# Reading a nanobody interface on a bacterial cupin

The starting design is a 125-residue nanobody that finds no well-defined placement on its target, a bacterial (S)-ureidoglycine aminohydrolase cupin domain-containing protein. Every structure and binding outcome here is computed rather than measured.

Target: MNTLKEWVFFDEQQGDYERYQPAEERRVTGAPVNELWNHYSDPSNQFHAGVWRSEPGCWKVSYSEHEFCQILEGRSIVRDNQGNERELKAGDRFVVPAGFEGEWEVVETCQKIYVIFEPAT

Starting design: QVQLQESGGGLVQAGGSLRLSCTTSGFTFGLYPLSWFRQAPGEEREFVGEIERNGGDTRYADSVKGRFTISRDNAKNTFYLQMNSLKTEDTAVYYCARSADPSASGDRASNYDPWGQGTQVTVSS

Structure prediction before any mutation:
Amino acid sequence: MNTLKEWVFFDEQQGDYERYQPAEERRVTGAPVNELWNHYSDPSNQFHAGVWRSEPGCWKVSYSEHEFCQILEGRSIVRDNQGNERELKAGDRFVVPAGFEGEWEVVETCQKIYVIFEPAT
Amino acid sequence: QVQLQESGGGLVQAGGSLRLSCTTSGFTFGLYPLSWFRQAPGEEREFVGEIERNGGDTRYADSVKGRFTISRDNAKNTFYLQMNSLKTEDTAVYYCARSADPSASGDRASNYDPWGQGTQVTVSS
């Protein structure tokens, strides 16, 4: 059970592919198309890891989970509800703690690695 | 591609119980909130309840709270609506739906895409 055969290397298999758009009522600008390739979900469905990509656009976000992100390419701007904003670009690494509400704007087609932890209740 | 299919509908007497299933494919089951809605003839779709992706957090419309329970089985890519103490007012076509994106949730139908085809539940007196 604890061998390298159980390790998940993102470059050795295509993750589970999904394409979607943010819900219409949450879209602020554009018609962003989001894609993800989920490479791993643990048996409890609390831990997920994969790759996410989005075309330009802006939508409202609300995080119920803690999420580590590493931006691989492109540019985004994130904004909270108090007027603060931050540009995100390739190489940036950060964690979004659960409870964040704000906006995510993709300025140039953006791709990131994500690792999600969803707390149990 | 992305598919949701309801089953388990039928005719049941008032006061009885029924369990609906929604079998899914074509997406990462654990990444999306999932919901049940229902639609009586001539009405808009009405929110019934939602289960968060962790499988623990649920939310229900006031009209069904205490009588209906949503659960999910991640190993089978399936989630359920257990309906107890059924009333004639619960008669409707029941739909399952996936949240439009991993971070979306709520009681509005516009928060969800795609949808199942629906299953009829008829509660007789």

Numbering is sequential along each chain and follows no antibody scheme. Residues belong to the binder unless marked as the target's. Each mutant is built from the best design so far, and only mutations from a mutant that improves on it carry forward.

## The binder's CDR loops

With L to F at position 31, the binder is predicted to hold the target about as firmly as before. The CDR1 ring settles against target L36, N38, H48, Y114 and I116. This partly hydrophobic patch looks suited to phenylalanine, yet the contacts bring no clear advantage, and L31 stays.

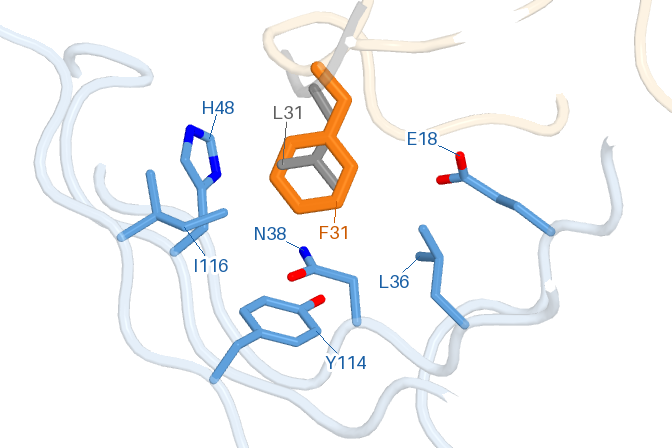
L to F at position 31, with the old side chain gray, the new one orange, and target residues including L36, H48, Y114 and I116 blue. The close-ups each come from a single predicted structure, whose polar contacts are dashed; the description keeps to bonds found in a majority of the models.

The mutant with N to H at position 54 and R to H at position 108 is the weaker predicted binder. Neither it nor the starting design has a reliable placement, so contacts cannot explain the loss.

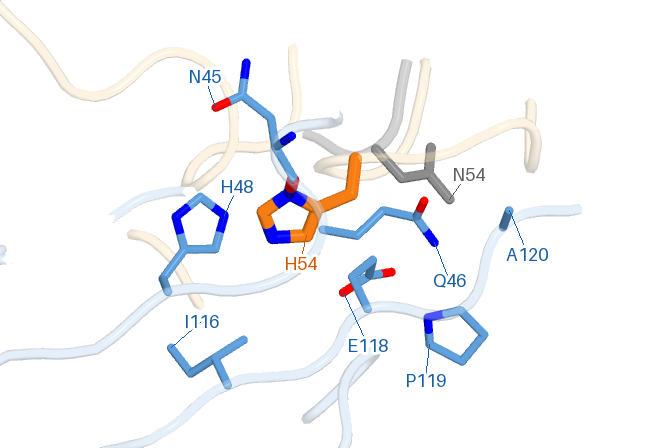
N to H at position 54, with target N45, Q46 and E118.

With D to N at position 57, the binder is expected to bind better. A defined pose emerges, although N57 in CDR2 only grazes target T121. Asparagine keeps aspartate's shape without its charge, which may ease the approach to the acidic target residue E118. This becomes the best design so far.

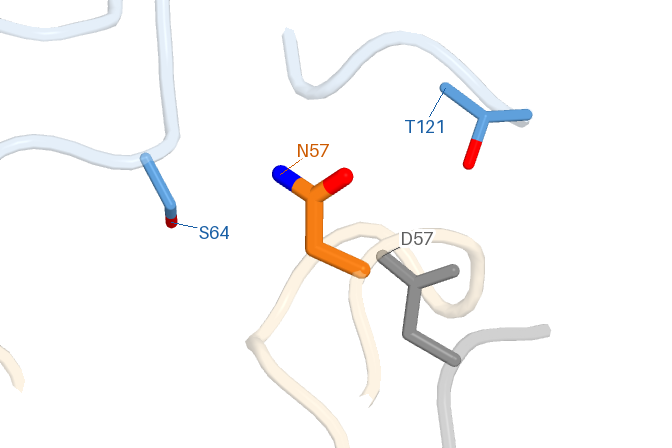
D to N at position 57, with target S64 and T121.

With N to Y at position 54 and S to L at position 105, the modelled association deteriorates sharply. N54 rests against target E118 and hydrogen-bonds to the backbone of target P119, while S105 brushes target R26. The mutant loses its defined pose. Added bulk at either position could be responsible.

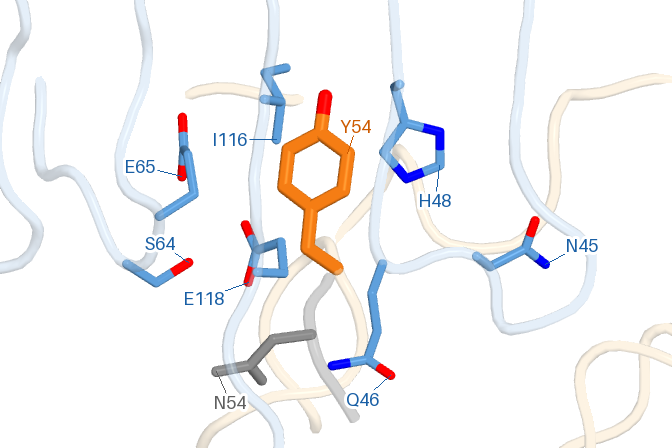
N to Y at position 54, laid onto the earlier design's pose, with target N45, Q46 and E118.

## Polar contacts in CDR2 and CDR3

Together, E to K at position 52 and N to D at position 111 produce a large gain in predicted binding. Where E52 hardly reaches target S64, K52 hydrogen-bonds to it and lies against target E118. Position 111 trades packing on target A23 and E25, and a hydrogen bond to the latter, for a salt bridge with target R26.

Elsewhere, the backbones of G30 and R53 gain hydrogen bonds to target N45, and N57 gains one to target E118. Better charge matching is a likely reason, though neither mutation can take the credit alone. K52 and D111 join N57 in the best design so far.

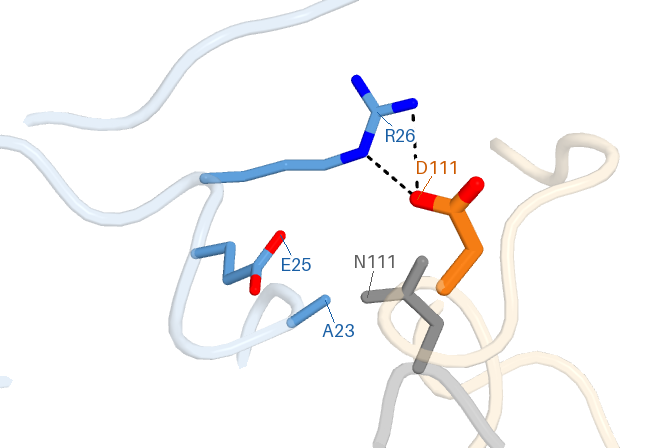
N to D at position 111, with target A23, E25 and R26.

With N to G at position 57 and D to E at position 111, the binder is predicted to hold the target less firmly. Glycine gives up hydrogen bonds to target E118, P119 and T121. The longer E111 loses the bridge to target R26 and sits near the like charge of target E25, so keeping a charge does not guarantee keeping its partner. The backbone bonds to target N45 also disappear.

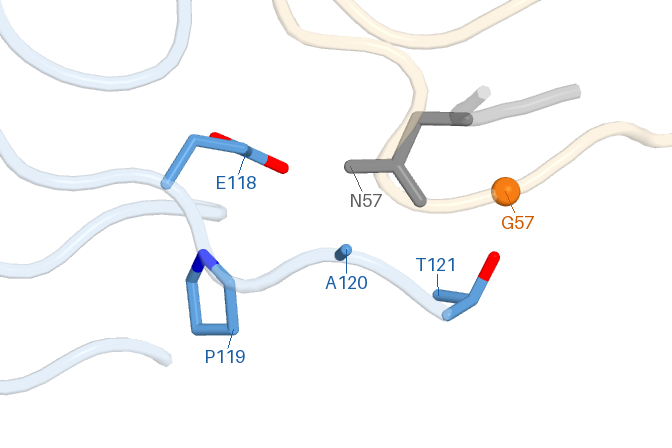
N to G at position 57, with target E118, P119, A120 and T121.

The mutant with N to G at position 57 and D to G at position 101 is a much weaker predicted binder. It removes the hydrogen-bonding amide of N57 and the side chain of D101, which rests on target Y20, and no dependable pose remains. The glycines may also loosen their loops.

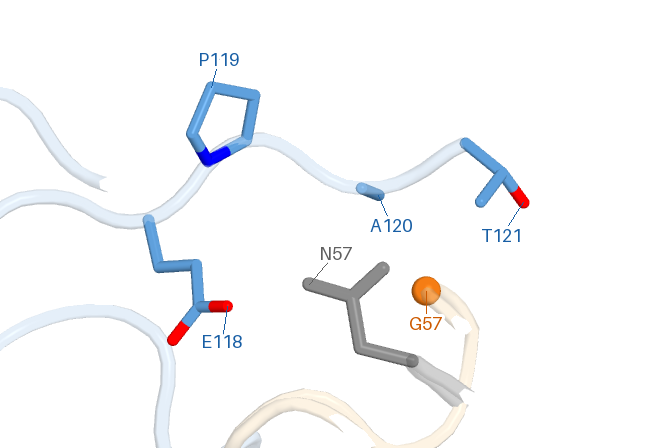
N to G at position 57, with the target stretch from E118 to T121.

## Along target E18, E25 and R26

With Y to F at position 32 and A to I at position 104, the binder is expected to bind far better. F32 keeps its ring against target E18 but loses tyrosine's hydrogen bond to it. Where A104 only skims target S62, I104 packs against both target S62 and R26, plausibly filling space that alanine leaves open. The G56 backbone loses a hydrogen bond to target T121. Both mutations enter the best design so far, with their separate shares unknown.

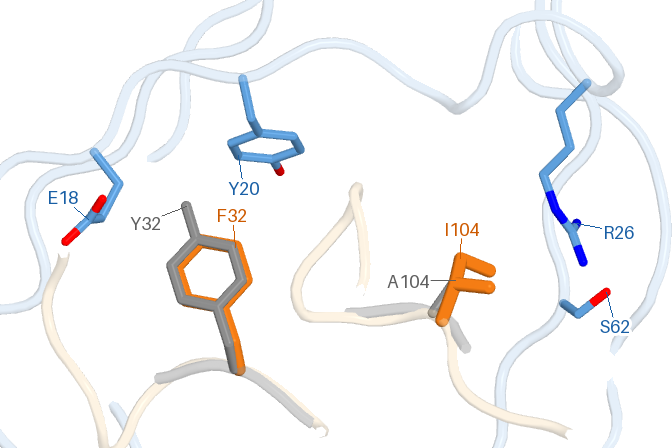
Y to F at position 32 and A to I at position 104, with target E18, Y20, R26 and S62.

With F to Y at position 32 and S to Y at position 110, the modelled association seems to hold. Y32 recovers its hydrogen bond to target E18, Y110 leans on target E25 as serine does, and K52 loses its bond to target S64. These changes may offset one another, and neither mutation is kept.

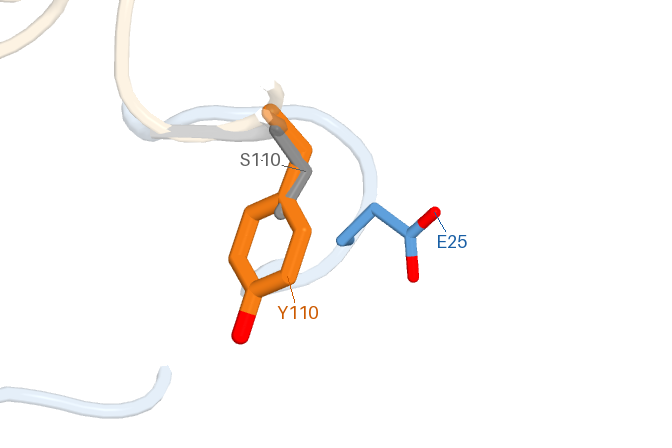
S to Y at position 110, with target E25.

## Between target N45 and R26

Together, N to E at position 54 and S to H at position 110 produce a large loss in predicted binding. Position 54 keeps contact with target Q46 but shifts from target E118 to N45, perhaps through repulsion between the acids. H110 loses steady contact with target E25. The backbone bonds to target N45 go, as does the packing of T28 on target D16.

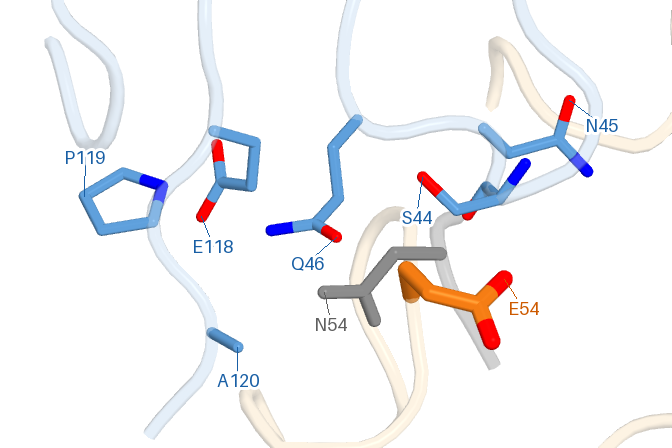
N to E at position 54, with target N45, Q46 and E118.

With I to L at position 104 and R to S at position 108, the binder is predicted to grip the target less firmly. Leucine retains contact with target R26 but misses target S62. S108 removes a positive charge near target R26 and scarcely meets target E25. That relief might be expected to help, so isoleucine's shape may matter, though the pairing leaves this unproven.

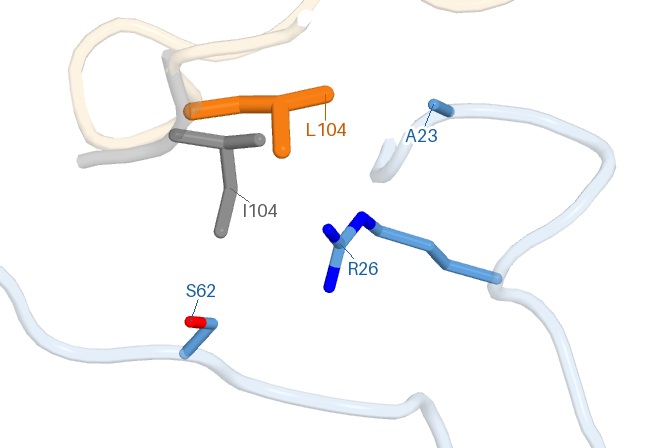
I to L at position 104, with target A23, R26 and S62.

## CDR1 beside target D16 and E18

The mutant with T to R at position 28 and N to G at position 57 is a far weaker predicted binder. R28 forms a salt bridge with target D16 and keeps the backbone bond to target E18, but loses threonine's packing and its side-chain bond to target E18. G57 again sheds the asparagine's hydrogen bonds, and the bonds from K52 to target S64 and from the binder's backbone to target N45 vanish. The new bridge apparently cannot make up for these losses.

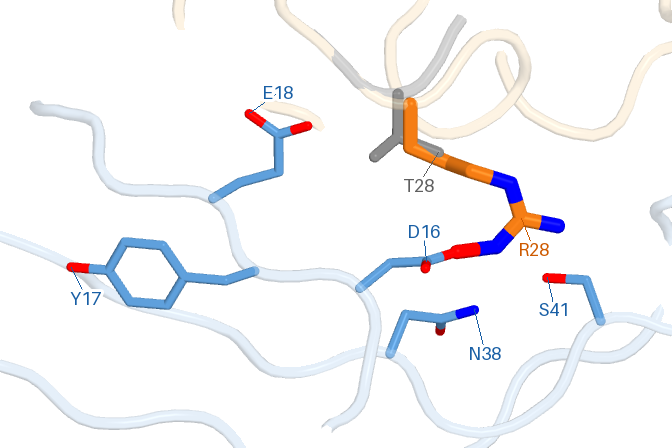
T to R at position 28, with target D16, Y17 and E18.

With F to Y at position 32 and S to M at position 110, the binder is expected to bind far worse. Y32 again hydrogen-bonds to target E18, L31 gains contact with that residue, and M110, like serine, rests on target E25. The earlier Y32 mutant with Y110 holds level, so methionine fares worse than tyrosine in this background. The contacts do not show why.

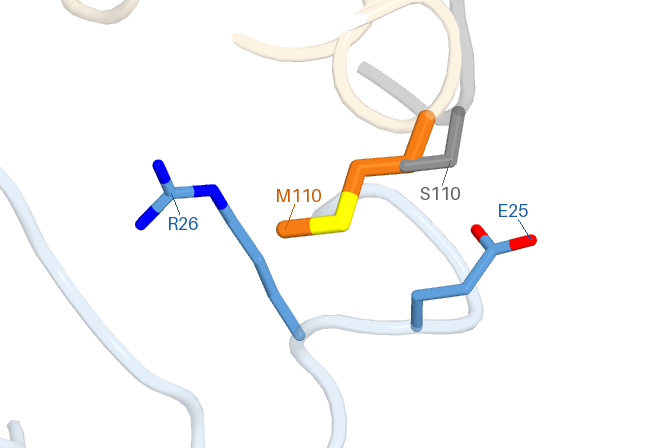
S to M at position 110, with target E25 and R26.

## CDR2 beside target E65 and E118

With R to H at position 53 and I to D at position 104, the modelled association deteriorates greatly. R53 forms a salt bridge with target E65 and lies against target H48; H53 instead hydrogen-bonds to target E65 and touches target E118. The backbone bonds to target N45 are lost. D104 gains a salt bridge with target R26 but leaves target S62, while R108 pairs with target E25. Once more, new salt bridges do not ensure a better prediction.

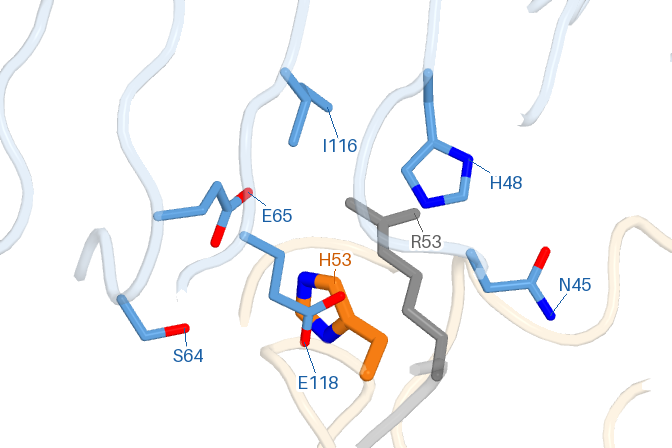
R to H at position 53, with target N45, H48, E65 and E118.

Together, K to E at position 52 and N to D at position 57 produce a large loss in predicted binding. Both restore starting residues. E52 loses the hydrogen bond to target S64 and puts negative charge beside target E118. D57 still bonds to target T121, but no longer to target E118 or P119. This supports the inference that acids suit this side of CDR2 poorly.

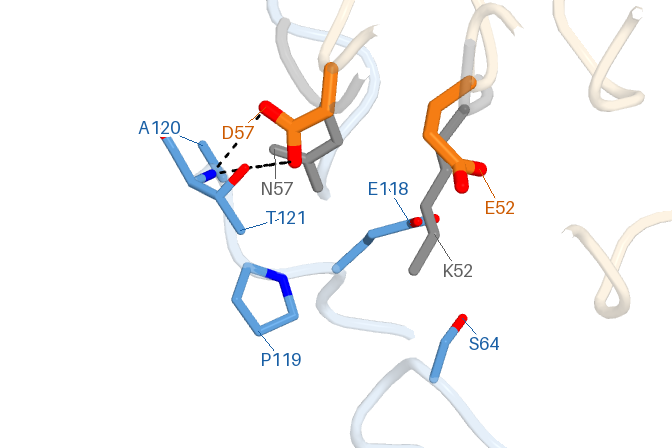
K to E at position 52 and N to D at position 57, with target S64, E118 and T121.

## CDR3 over target Y20 and A23

With A to L at position 100, the binder is predicted to hold the target less firmly. Leucine touches target A23, as alanine does, and finds no new partner. Meanwhile, I104 shifts from target S62 to V61, and R108 no longer sits close to target R26. The extra bulk may be displacing the loop.

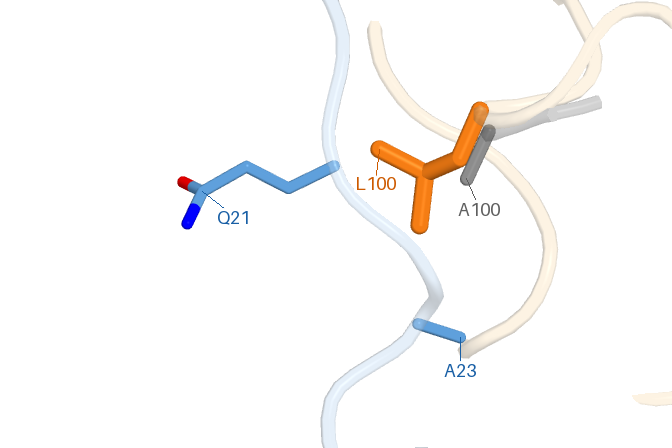
A to L at position 100, with target Q21 and A23.

The mutant with D to R at position 101 and S to Q at position 110 is a much weaker predicted binder. D101 sits against target Y20 and S110 against target E25, whereas the mutant has no reliable placement. Reversing the charge and lengthening the side chain at 101 could be disruptive, but Q110 may also contribute.

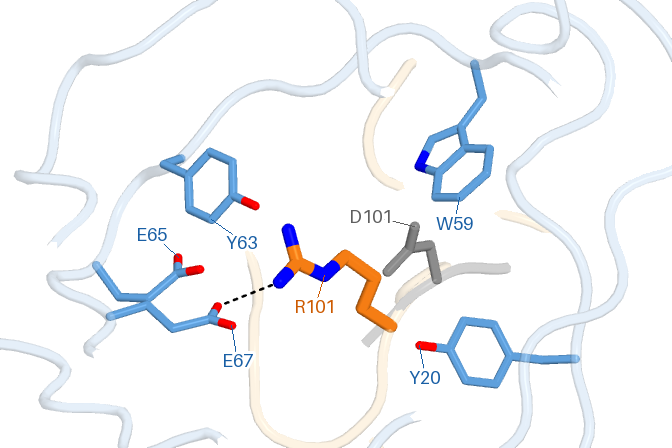
D to R at position 101, with target Y20, W59, Y63, E65 and E67.

With G to H at position 30 and P to F at position 102, the binder is expected to bind worse. H30 keeps the backbone bond to target N45 and adds a hydrogen bond to target S41. F102 retains contact with target Y20 and reaches target L36 and I116. R53 and R108 gain salt bridges, but K52 stops packing on target E118 and I104 slips from target S62 to V61. The added contacts do not explain a loss; perhaps glycine and proline support loop shapes that their replacements disturb.

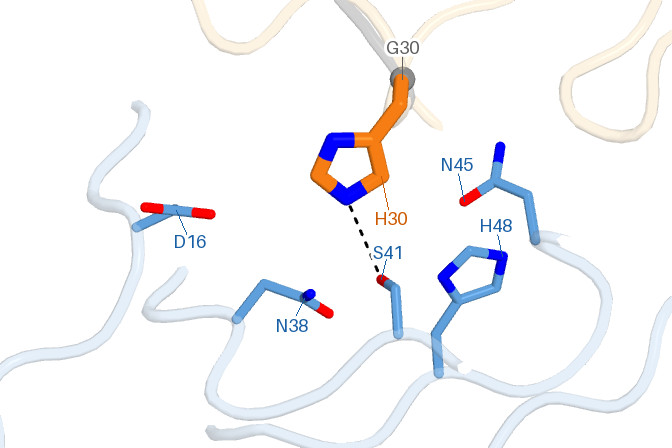
G to H at position 30, with target S41, N45 and H48.

## The whole interface

The best design overall carries Y to F at position 32, E to K at 52, D to N at 57, A to I at 104 and N to D at 111. It has a confidently modelled interface and is predicted to bind far better than the start.

Final design: QVQLQESGGGLVQAGGSLRLSCTTSGFTFGLFPLSWFRQAPGEEREFVGEIKRNGGNTRYADSVKGRFTISRDNAKNTFYLQMNSLKTEDTAVYYCARSADPSISGDRASDYDPWGQGTQVTVSS

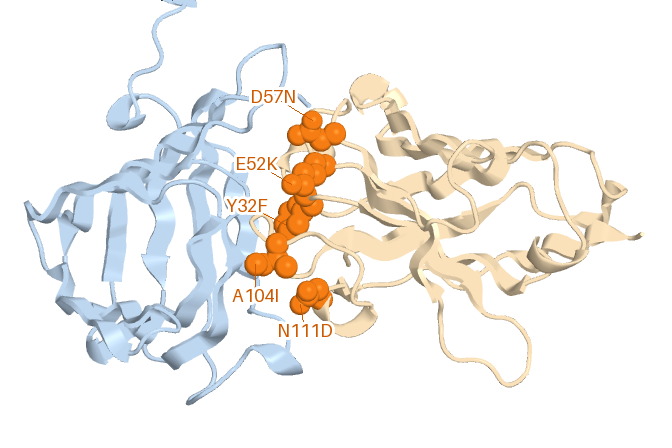
The final complex, with the target pale blue, the binder pale orange and the side chains that differ from the start as orange spheres.

In CDR2, the predictions favor positive or neutral polar side chains: K52 at target S64 and E118, R53 at target E65, N54 at target Q46 and E118, and N57 bonding along target E118 to T121. In CDR1, they favor T28 and an aromatic ring at 32 against target E18, with the backbones of G30 and of CDR2's R53 bonded to target N45. In CDR3, they favor a small A100, D101 and P102 on target Y20, a branched hydrophobic I104 against target R26 and S62, and the short acid D111 paired with target R26.

The predictions argue against acids at 52, 54 and 57, glycine at 57, rings at 54 and bulk at 100, although most of this evidence comes from paired mutations. They favor preserving the hydrogen bonds to target N45 and the packing on target S62 over adding contacts at their expense.